Tuning a minibinder against a mimivirus Lon protease domain

The starting design is a helical minibinder of 94 residues that rests mainly its third, fourth and fifth helices against the target, the Lon proteolytic domain of the Lon protease homolog from Acanthamoeba polyphaga mimivirus. Every structure and binding effect here is a computed estimate, plausible perhaps, but never measured.

Target sequence: TNMIGVINGLYATSVGMGGIVPIQIYKNFVGDKNDGSNLKLKITGNQKQVMRESVMCALTTAVNVLNNSIKSKILDKFPHGFHVHAPDGGTPKDGPSAGCAFTTAFVSAILGKKINRHVAMTGEIELTGKISKIGGLMLTTGAKKAGIKCVYICEDNKEDYEIIKKKSPELFQDGLEIKIVNHIIEIITDPNVI

Starting binder: SLTEAEKKREIKRSARIVVGKLAGFVDKKAARDLRRAERAVLADGNKENGEAFIEVYKRVTRKAWRRDSAAVTRFHRKNPEVQENYLRIFRLVQ

Co-folded model of the target and the binder:
């Protein structure tokens, strides 16, 4: 079922395996109460340093793209900030490739709007909202098993996608759609996503 | 934080920007639907009319995407203010 703050990210492990991780961003009810203006982040799911930085960039980007005037409303609705979880907790996860997924999930959580459970995405997020190339783009039958029907990738990874399509055409026989994007606004304003 | 009158004014302004560009890109029926939704918003930029506008935008955008996704991508990249102002309406009716 479609959920607020839950989005499928594509990931690659340090051993080159690719997969789908259902990133989850929820209102945090635990920890210090918000006595200041800081949006707190609790990060779980064995997320390592680069991924944790990607989460921080994603939050900033989500607030900026929604216009800074919304910040006071966010502080009111999320007085303990956000909890960002990436199952499974036994698998170490790192790298910047989930940046656009984190950003989309933050926008979803902030606005209270559900994300299509059949989409997945990968791409590094820049503070400007630009989605940049990732290394090691991997598309596998895991997307089909997870029910993914549409995957969003950065335009600068288009060559990687074309190579995969040529070498593994079976991945696309059931109608898996690929959408090419360059900016987070293209994702969060796409009715197929939110 | 914006007052109710300011929200209505901003919704009206954003709807004009969206329709001003998008109506020339989509098919005739979609353009008529967009202009009708715009007229409702311009008459009263309230939450109900803003939400109805959002639903029309979603419908016509999905149709355009299914017809030619590359054309939709090029349109949005040439006209970034369309998505920016759609998002503004979307946010303001929350």
């Amino acid at each position: 079922t479609n959920m607020i703050g839950v989005i499928n990210g594509l990931y690659a492990t340090s051993v080159g395996m690719g997969g789908i991780v259902p990133i989850q961003i929820y209102k945090n009810f635990v920890g210090d109460k918000n006595d200041g203006s800081n949006l707190k982040l609790k990060i779980t799911g064995n997320q390592k340093q680069v991924m944790r930085e990607s989460v921080m960039c994603a939050l900033t980007t989500a607030v900026n793209v929604l216009n800074n005037s919304i910040k006071s409303k966010i502080l009111d609705k999320f007085p303990h900030g956000f909890h960002v979880h990436a199952p499974d907790g036994g698998t170490p996860k790192d790298g910047p490739s989930a940046g656009c997924a984190f950003t989309t999930a933050f926008v979803s959580a902030i606005l209270g709007k559900k994300i299509n459970r059949h989409v997945a995405m990968t791409g590094e997020i820049e503070l400007t909202g630009k989605i940049s190339k990732i290394g090691g783009l991997m598309l596998t039958t895991g997307a089909k098993k997870a029910g993914i029907k549409c995957v969003y990738i950065c335009e600068d990874n288009k060559e990687d996608y074309e190579i995969i399509k040529k070498k593994s055409p079976e991945l696309f026989q059931d109608g898996l759609e690929i959408k090419i994007v360059n900016h987070i606004i293209e994702i969060i304003t796409d009715p197929n996503v939110i | 934080s914006l007052t109710e009158a300011e929200k209505k004014r901003e919704i009206k302004r954003s709807a004009r920007i969206v329709v001003g560009k998008l109506a020339g890109f989509v098919d005739k029926k979609a353009a008529r639907d967009l202009r009708r939704a715009e007229r409702a918003v311009l008459a009263d930029g309230n939450k109900e009319n803003g939400e109805a506008f959002i639903e029309v935008y979603k419908r016509v955008t999905r149709k355009a995407w299914r017809r030619d996704s590359a054309a939709v991508t090029r349109f949005h990249r040439k006209n970034p203010e369309v998505q920016e102002n759609y998002l503004r309406i979307f946010r303001l009716v929350q």

On the binder's helix 3, Lys58, Thr61 and Arg62 gather around target Pro191, while Trp65 lies against target Lys179. From helix 4, Arg77 forms salt bridges with target Glu155 and Glu186. Helix 5 covers a largely nonpolar stretch of the target that includes Val65, Leu66, Leu111, Ile185, Ile188 and Thr189. Each trial makes a mutation in the running best, initially this design.

What does Q94D do at the binder's last residue?

Prediction: Binding is essentially unchanged, and the mutation is not kept. Gln94 only grazes target Leu111 and Lys113, and aspartate only grazes Lys113, so there is probably little to lose.

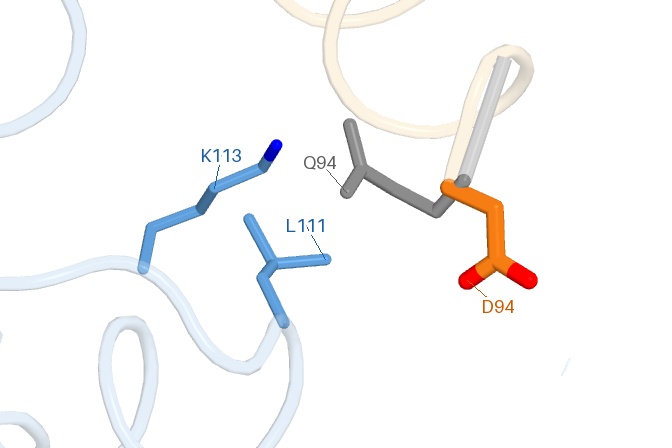
Q94D near target Leu111 and Lys113, with the old side chain gray, the new one orange and target residues blue. Throughout, dashed lines are the polar contacts of just the one model drawn; only those that persist from model to model count as bonds in the text.

How about the longer acid, with Q94E?

Prediction: This mutation is computed to be unfavorable. Glu94 merely brushes target Ile70, Lys77 and Leu111. Meanwhile, binder Gln83 loses its packing against target Ile185, and binder Leu87 against target Val65 and Ile188, a loosening of helix 5 that may explain the cost.

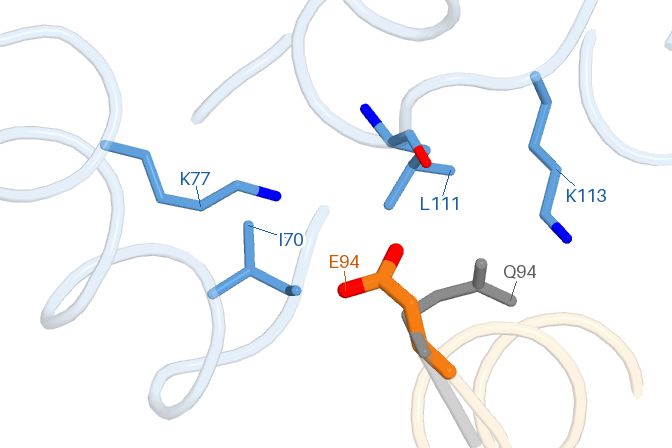
Q94E with target Ile70, Lys77, Leu111 and Lys113.

What happens when R62E reverses a charge on helix 3?

Prediction: The reversal is predicted to diminish binding sharply. Arg62 lies against target Pro191 and hydrogen bonds to its backbone, whereas the glutamate variant has no reliable placement. Glutamate cannot donate a hydrogen bond to a backbone carbonyl, which may be part of the reason.

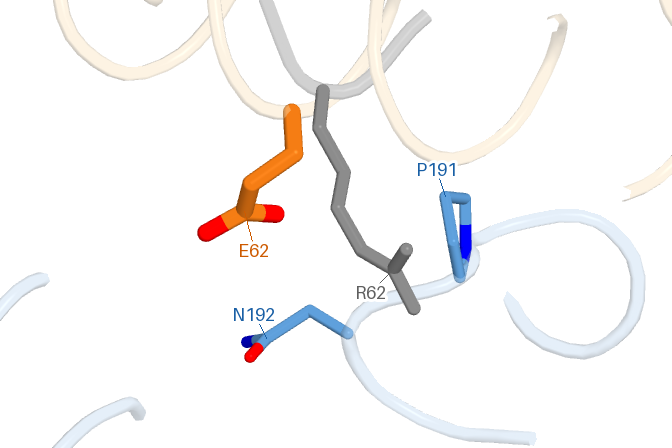
R62E beside target Pro191 and Asn192.

What does Q83H do on helix 5?

Prediction: It is computed to be strongly unfavorable. Gln83 touches target Ile185 and Thr189 and hydrogen bonds to the latter. With histidine the binder's position becomes uncertain, perhaps because a rigid ring cannot reproduce glutamine's reach and bonding geometry.

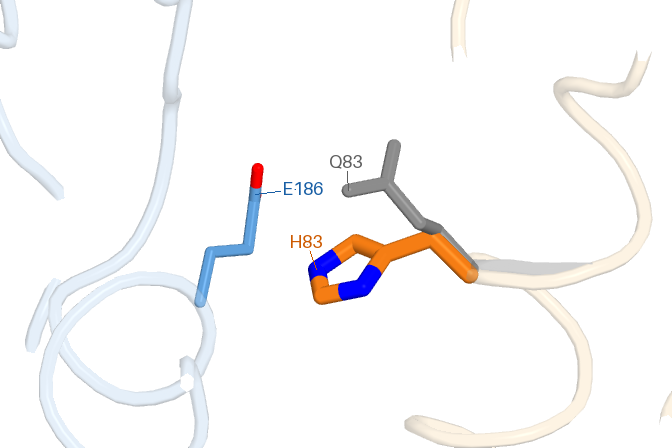
Q83H with target Glu186, the old binder overlaid on the new pose.

How does a nonpolar side chain fare, with R62L?

Prediction: Binding is predicted to diminish greatly. Leucine could in principle lie against target Pro191, but it cannot supply arginine's hydrogen bond. No dependable arrangement emerges, so the cause remains a guess.

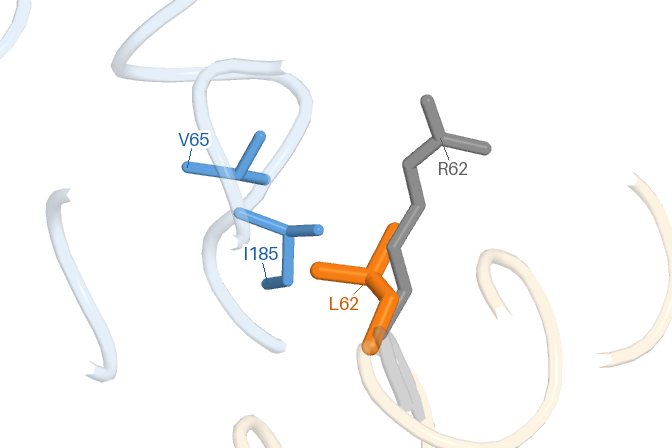
R62L with target Val65 and Ile185, the old binder overlaid on the new pose.

And what about leucine's isomer, with R62I?

Prediction: This too is computed to be very unfavorable, leaving the docking unresolved. An acid and both nonpolar replacements fall far short, which suggests that arginine's length, charge or hydrogen bonding matters here. Arg62 stays.

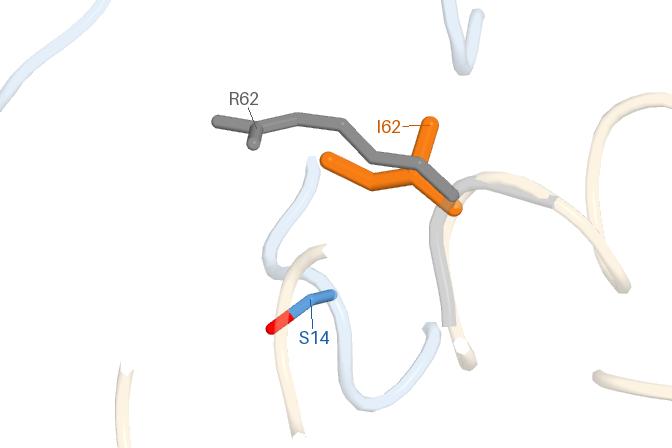
R62I with target Ser14, the old binder superimposed on the new pose.

What follows when W65Q exchanges a large aromatic group for an amide?

Prediction: The exchange is predicted to boost binding greatly, giving a new running best. Trp65 leans on target Lys179, while Gln65 hydrogen bonds to target Asp190. A compact polar group plausibly suits this charged area better, even though binder Glu84 loses contact with target Ile185.

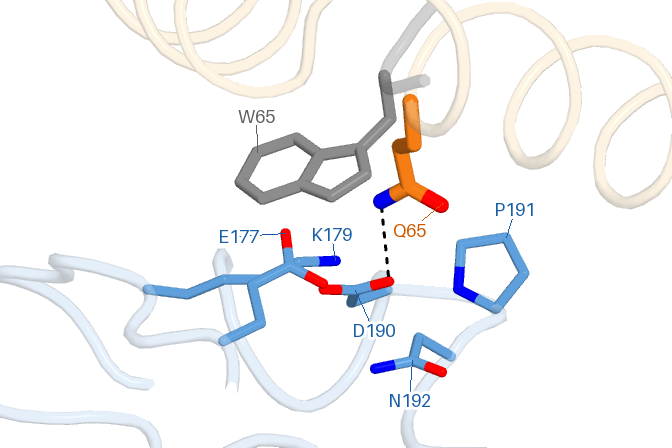
W65Q among target Glu177, Lys179, Asp190, Pro191 and Asn192.

With Gln65 in place, what does F90M do on helix 5?

Prediction: It is computed to be highly favorable and is carried forward. Phe90 presses against target Leu111 and Lys113, whereas Met90 only skims Leu111, Ile188 and Ile194, so its own contacts do not explain the gain. Binder Leu87 now reaches target Leu66, however, suggesting that flexible methionine lets the helix settle better.

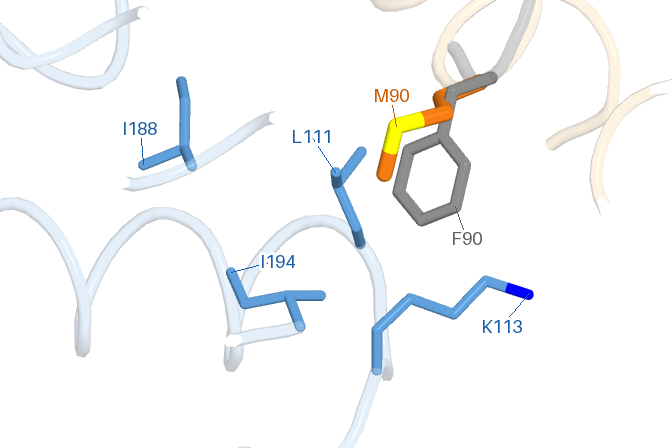
F90M with target Leu111, Lys113, Ile188 and Ile194.

What if M90R puts a charge at the same position?

Prediction: Arginine is predicted to diminish binding severely, so Met90 stays. The light nonpolar contacts of methionine give way to a complex too uncertain to interpret. A positive charge is probably poorly accommodated among these hydrophobic residues and near target Lys113.

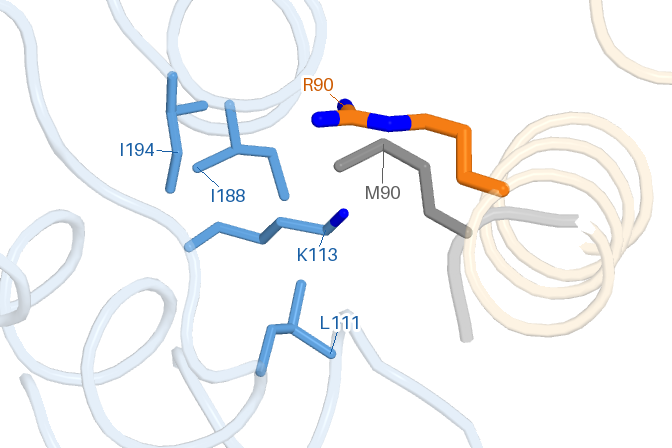
M90R with target Leu111, Lys113, Ile188 and Ile194.

How does Q94E behave now that the running best carries Gln65 and Met90?

Prediction: The effect is computed to be neutral, and Gln94 is retained. Both side chains lie against target Leu111. Glutamate trades a backbone hydrogen bond with target Lys73 for a salt bridge with target Lys77, apparently an even exchange. The same mutation was unfavorable earlier, so its effect depends on the surrounding design.

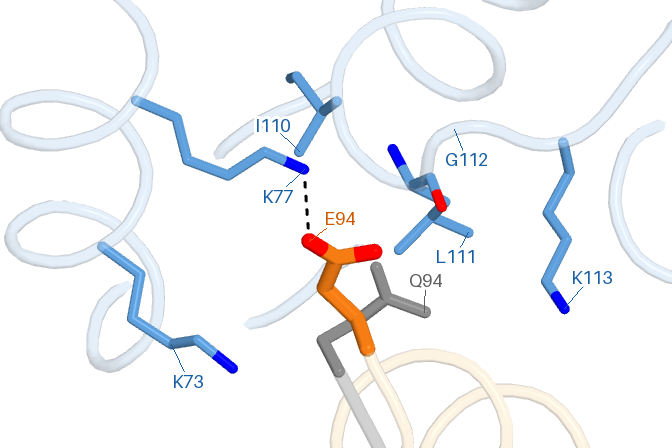
Q94E with target Lys73, Lys77 and Ile110 through Lys113.

What comes of lengthening a polar side chain on helix 3 with T61Q?

Prediction: Computed binding holds about level, and Thr61 stays. Either residue rests on target Pro191, which may be all this position requires. Elsewhere, added packing against target Ile185 accompanies the loss of the hydrogen bond with target Lys73.

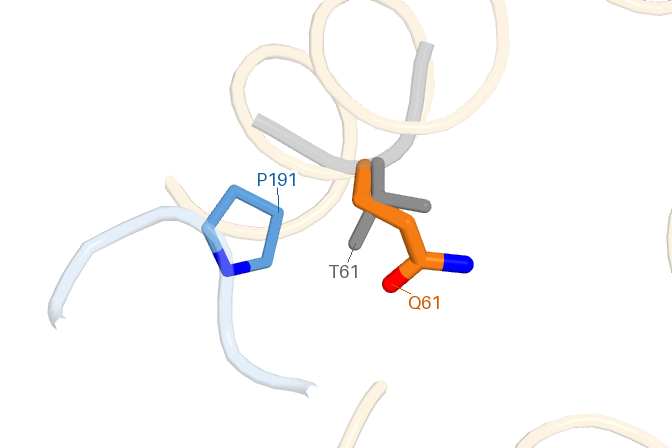
T61Q beside target Pro191.

What does Y86N do in the middle of helix 5?

Prediction: The mutation is computed to be markedly unfavorable. Tyr86 lies against target Thr189, which the much shorter asparagine scarcely reaches. Binder Gln83 also loses its packing on Thr189, and binder Leu87 lets go of target Val65 and Leu66. The ring's bulk therefore seems to help seat its neighbors.

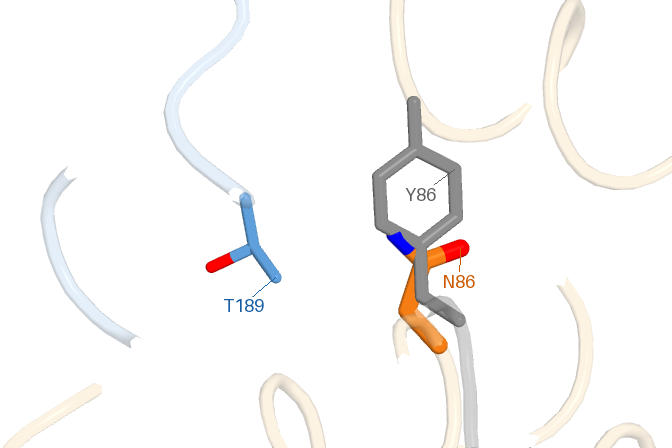
Y86N beside target Thr189.

How does the design respond when R77Q removes a charge from helix 4?

Prediction: The change is predicted to diminish binding. Arg77 pairs with target Glu155 and Glu186 and, in the running best, hydrogen bonds to the backbone of target Ile180. Gln77 makes no lasting contact, presumably because it lacks both the reach and the charge for this acidic patch.

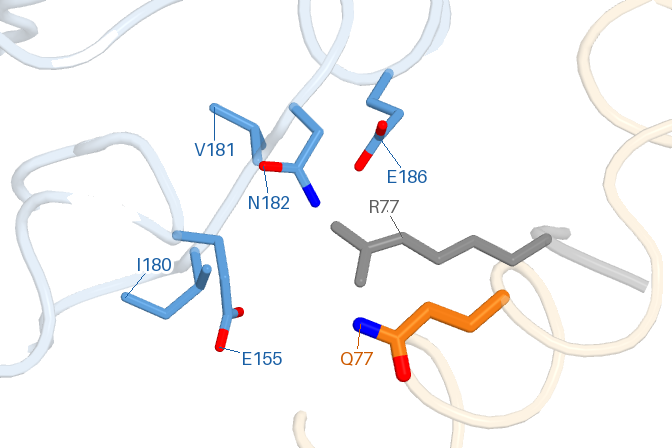
R77Q with target Glu155, Ile180, Val181, Asn182 and Glu186.

What about adding an arginine nearby, with Q83R?

Prediction: It is computed to be slightly unfavorable. Arg83 lies along target Glu186 and Thr189 but lacks glutamine's hydrogen bond to Thr189. Binder Arg77 also loses its links to target Glu186 and Ile180, hinting that the arginines compete. A flexible chain may fit here more easily than histidine, though that was tried in an earlier design.

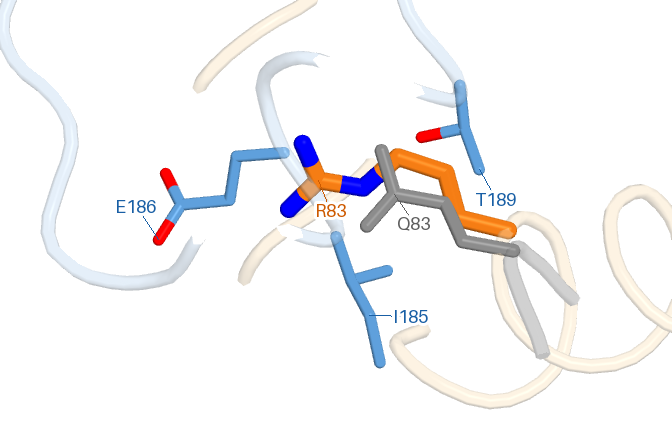
Q83R with target Ile185, Glu186 and Thr189.

What happens when L87W enlarges a side chain facing the nonpolar patch?

Prediction: Tryptophan is predicted to diminish binding, and Leu87 stays. Leucine nestles against target Val65, Leu66, Ile188 and Thr189. Tryptophan extends to target Val107, Leu111 and Ile185 and hydrogen bonds to the Val65 backbone. Its bulk may displace the end of the helix, since binder Arg91 and Gln94 lose their hydrogen bonds with target Leu66 and Lys73, respectively.

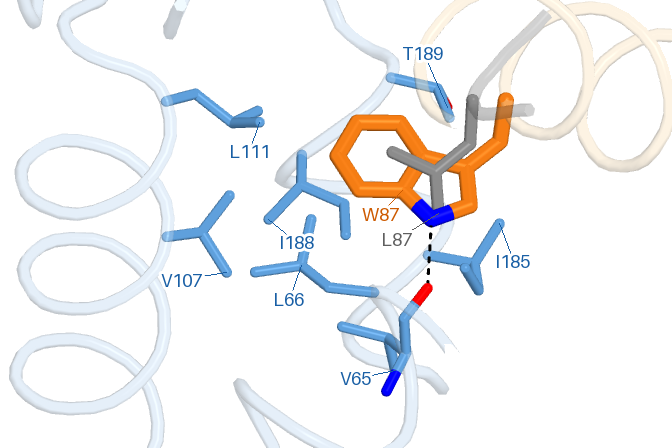
L87W among target Val65, Leu66, Val107, Leu111, Ile185, Ile188 and Thr189.

What does R91T do one turn farther along helix 5?

Prediction: It is predicted to boost binding slightly and joins the running best. Thr91 keeps arginine's hydrogen bond to the backbone of target Leu66 and its packing against Leu66 and Ile70, while giving up target Asn67 and Ser69. Binder Leu87 gains contact with target Ile185. The smaller side chain seems to do the essential work while allowing a closer fit.

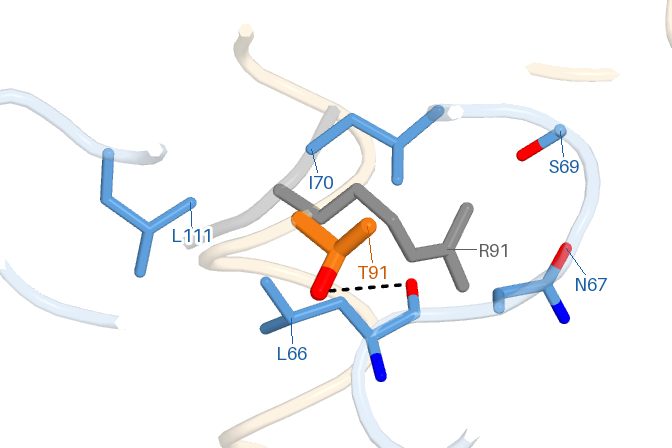
R91T with target Leu66, Asn67, Ser69, Ile70 and Leu111.

The best design overall combines W65Q, F90M and R91T. It is predicted to bind far better than the start, and its interface is modelled with confidence.

Final binder: SLTEAEKKREIKRSARIVVGKLAGFVDKKAARDLRRAERAVLADGNKENGEAFIEVYKRVTRKAQRRDSAAVTRFHRKNPEVQENYLRIMTLVQ

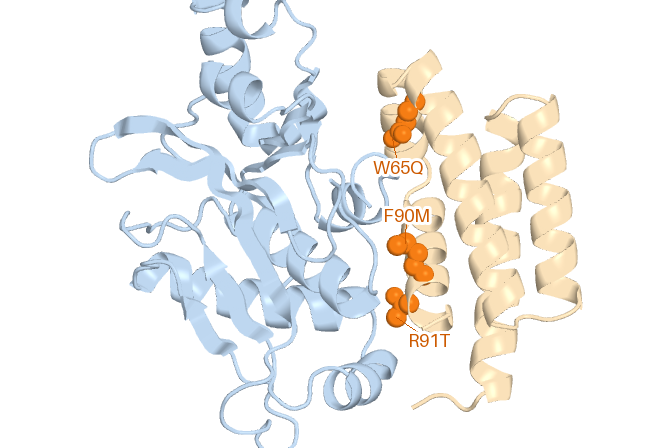
The final complex, with the target pale blue, the binder pale orange and side chains that differ from the start as orange spheres.

So what does this target want from a binder? Around its Asp190 and Pro191 loop, the predictions favor arginine at binder position 62 and a hydrogen-bonding glutamine at 65, with threonine or glutamine acceptable at 61. In the final design Arg62 touches Pro191 without its earlier hydrogen bond, so that bond may not be its whole contribution. The target's Glu155 and Glu186 favor a long, positive partner at binder position 77.

Along the binder's helix 5, the predictions favor glutamine at 83 and tyrosine at 86 against target Thr189, leucine at 87 on the nonpolar patch, flexible methionine at 90 and, narrowly, compact threonine at 91. They argue against acidic or branched nonpolar residues at 62, tryptophan at 65 or 87, glutamine at 77, histidine at 83, asparagine at 86 and arginine at 90. An acid at 94 brings no computed benefit.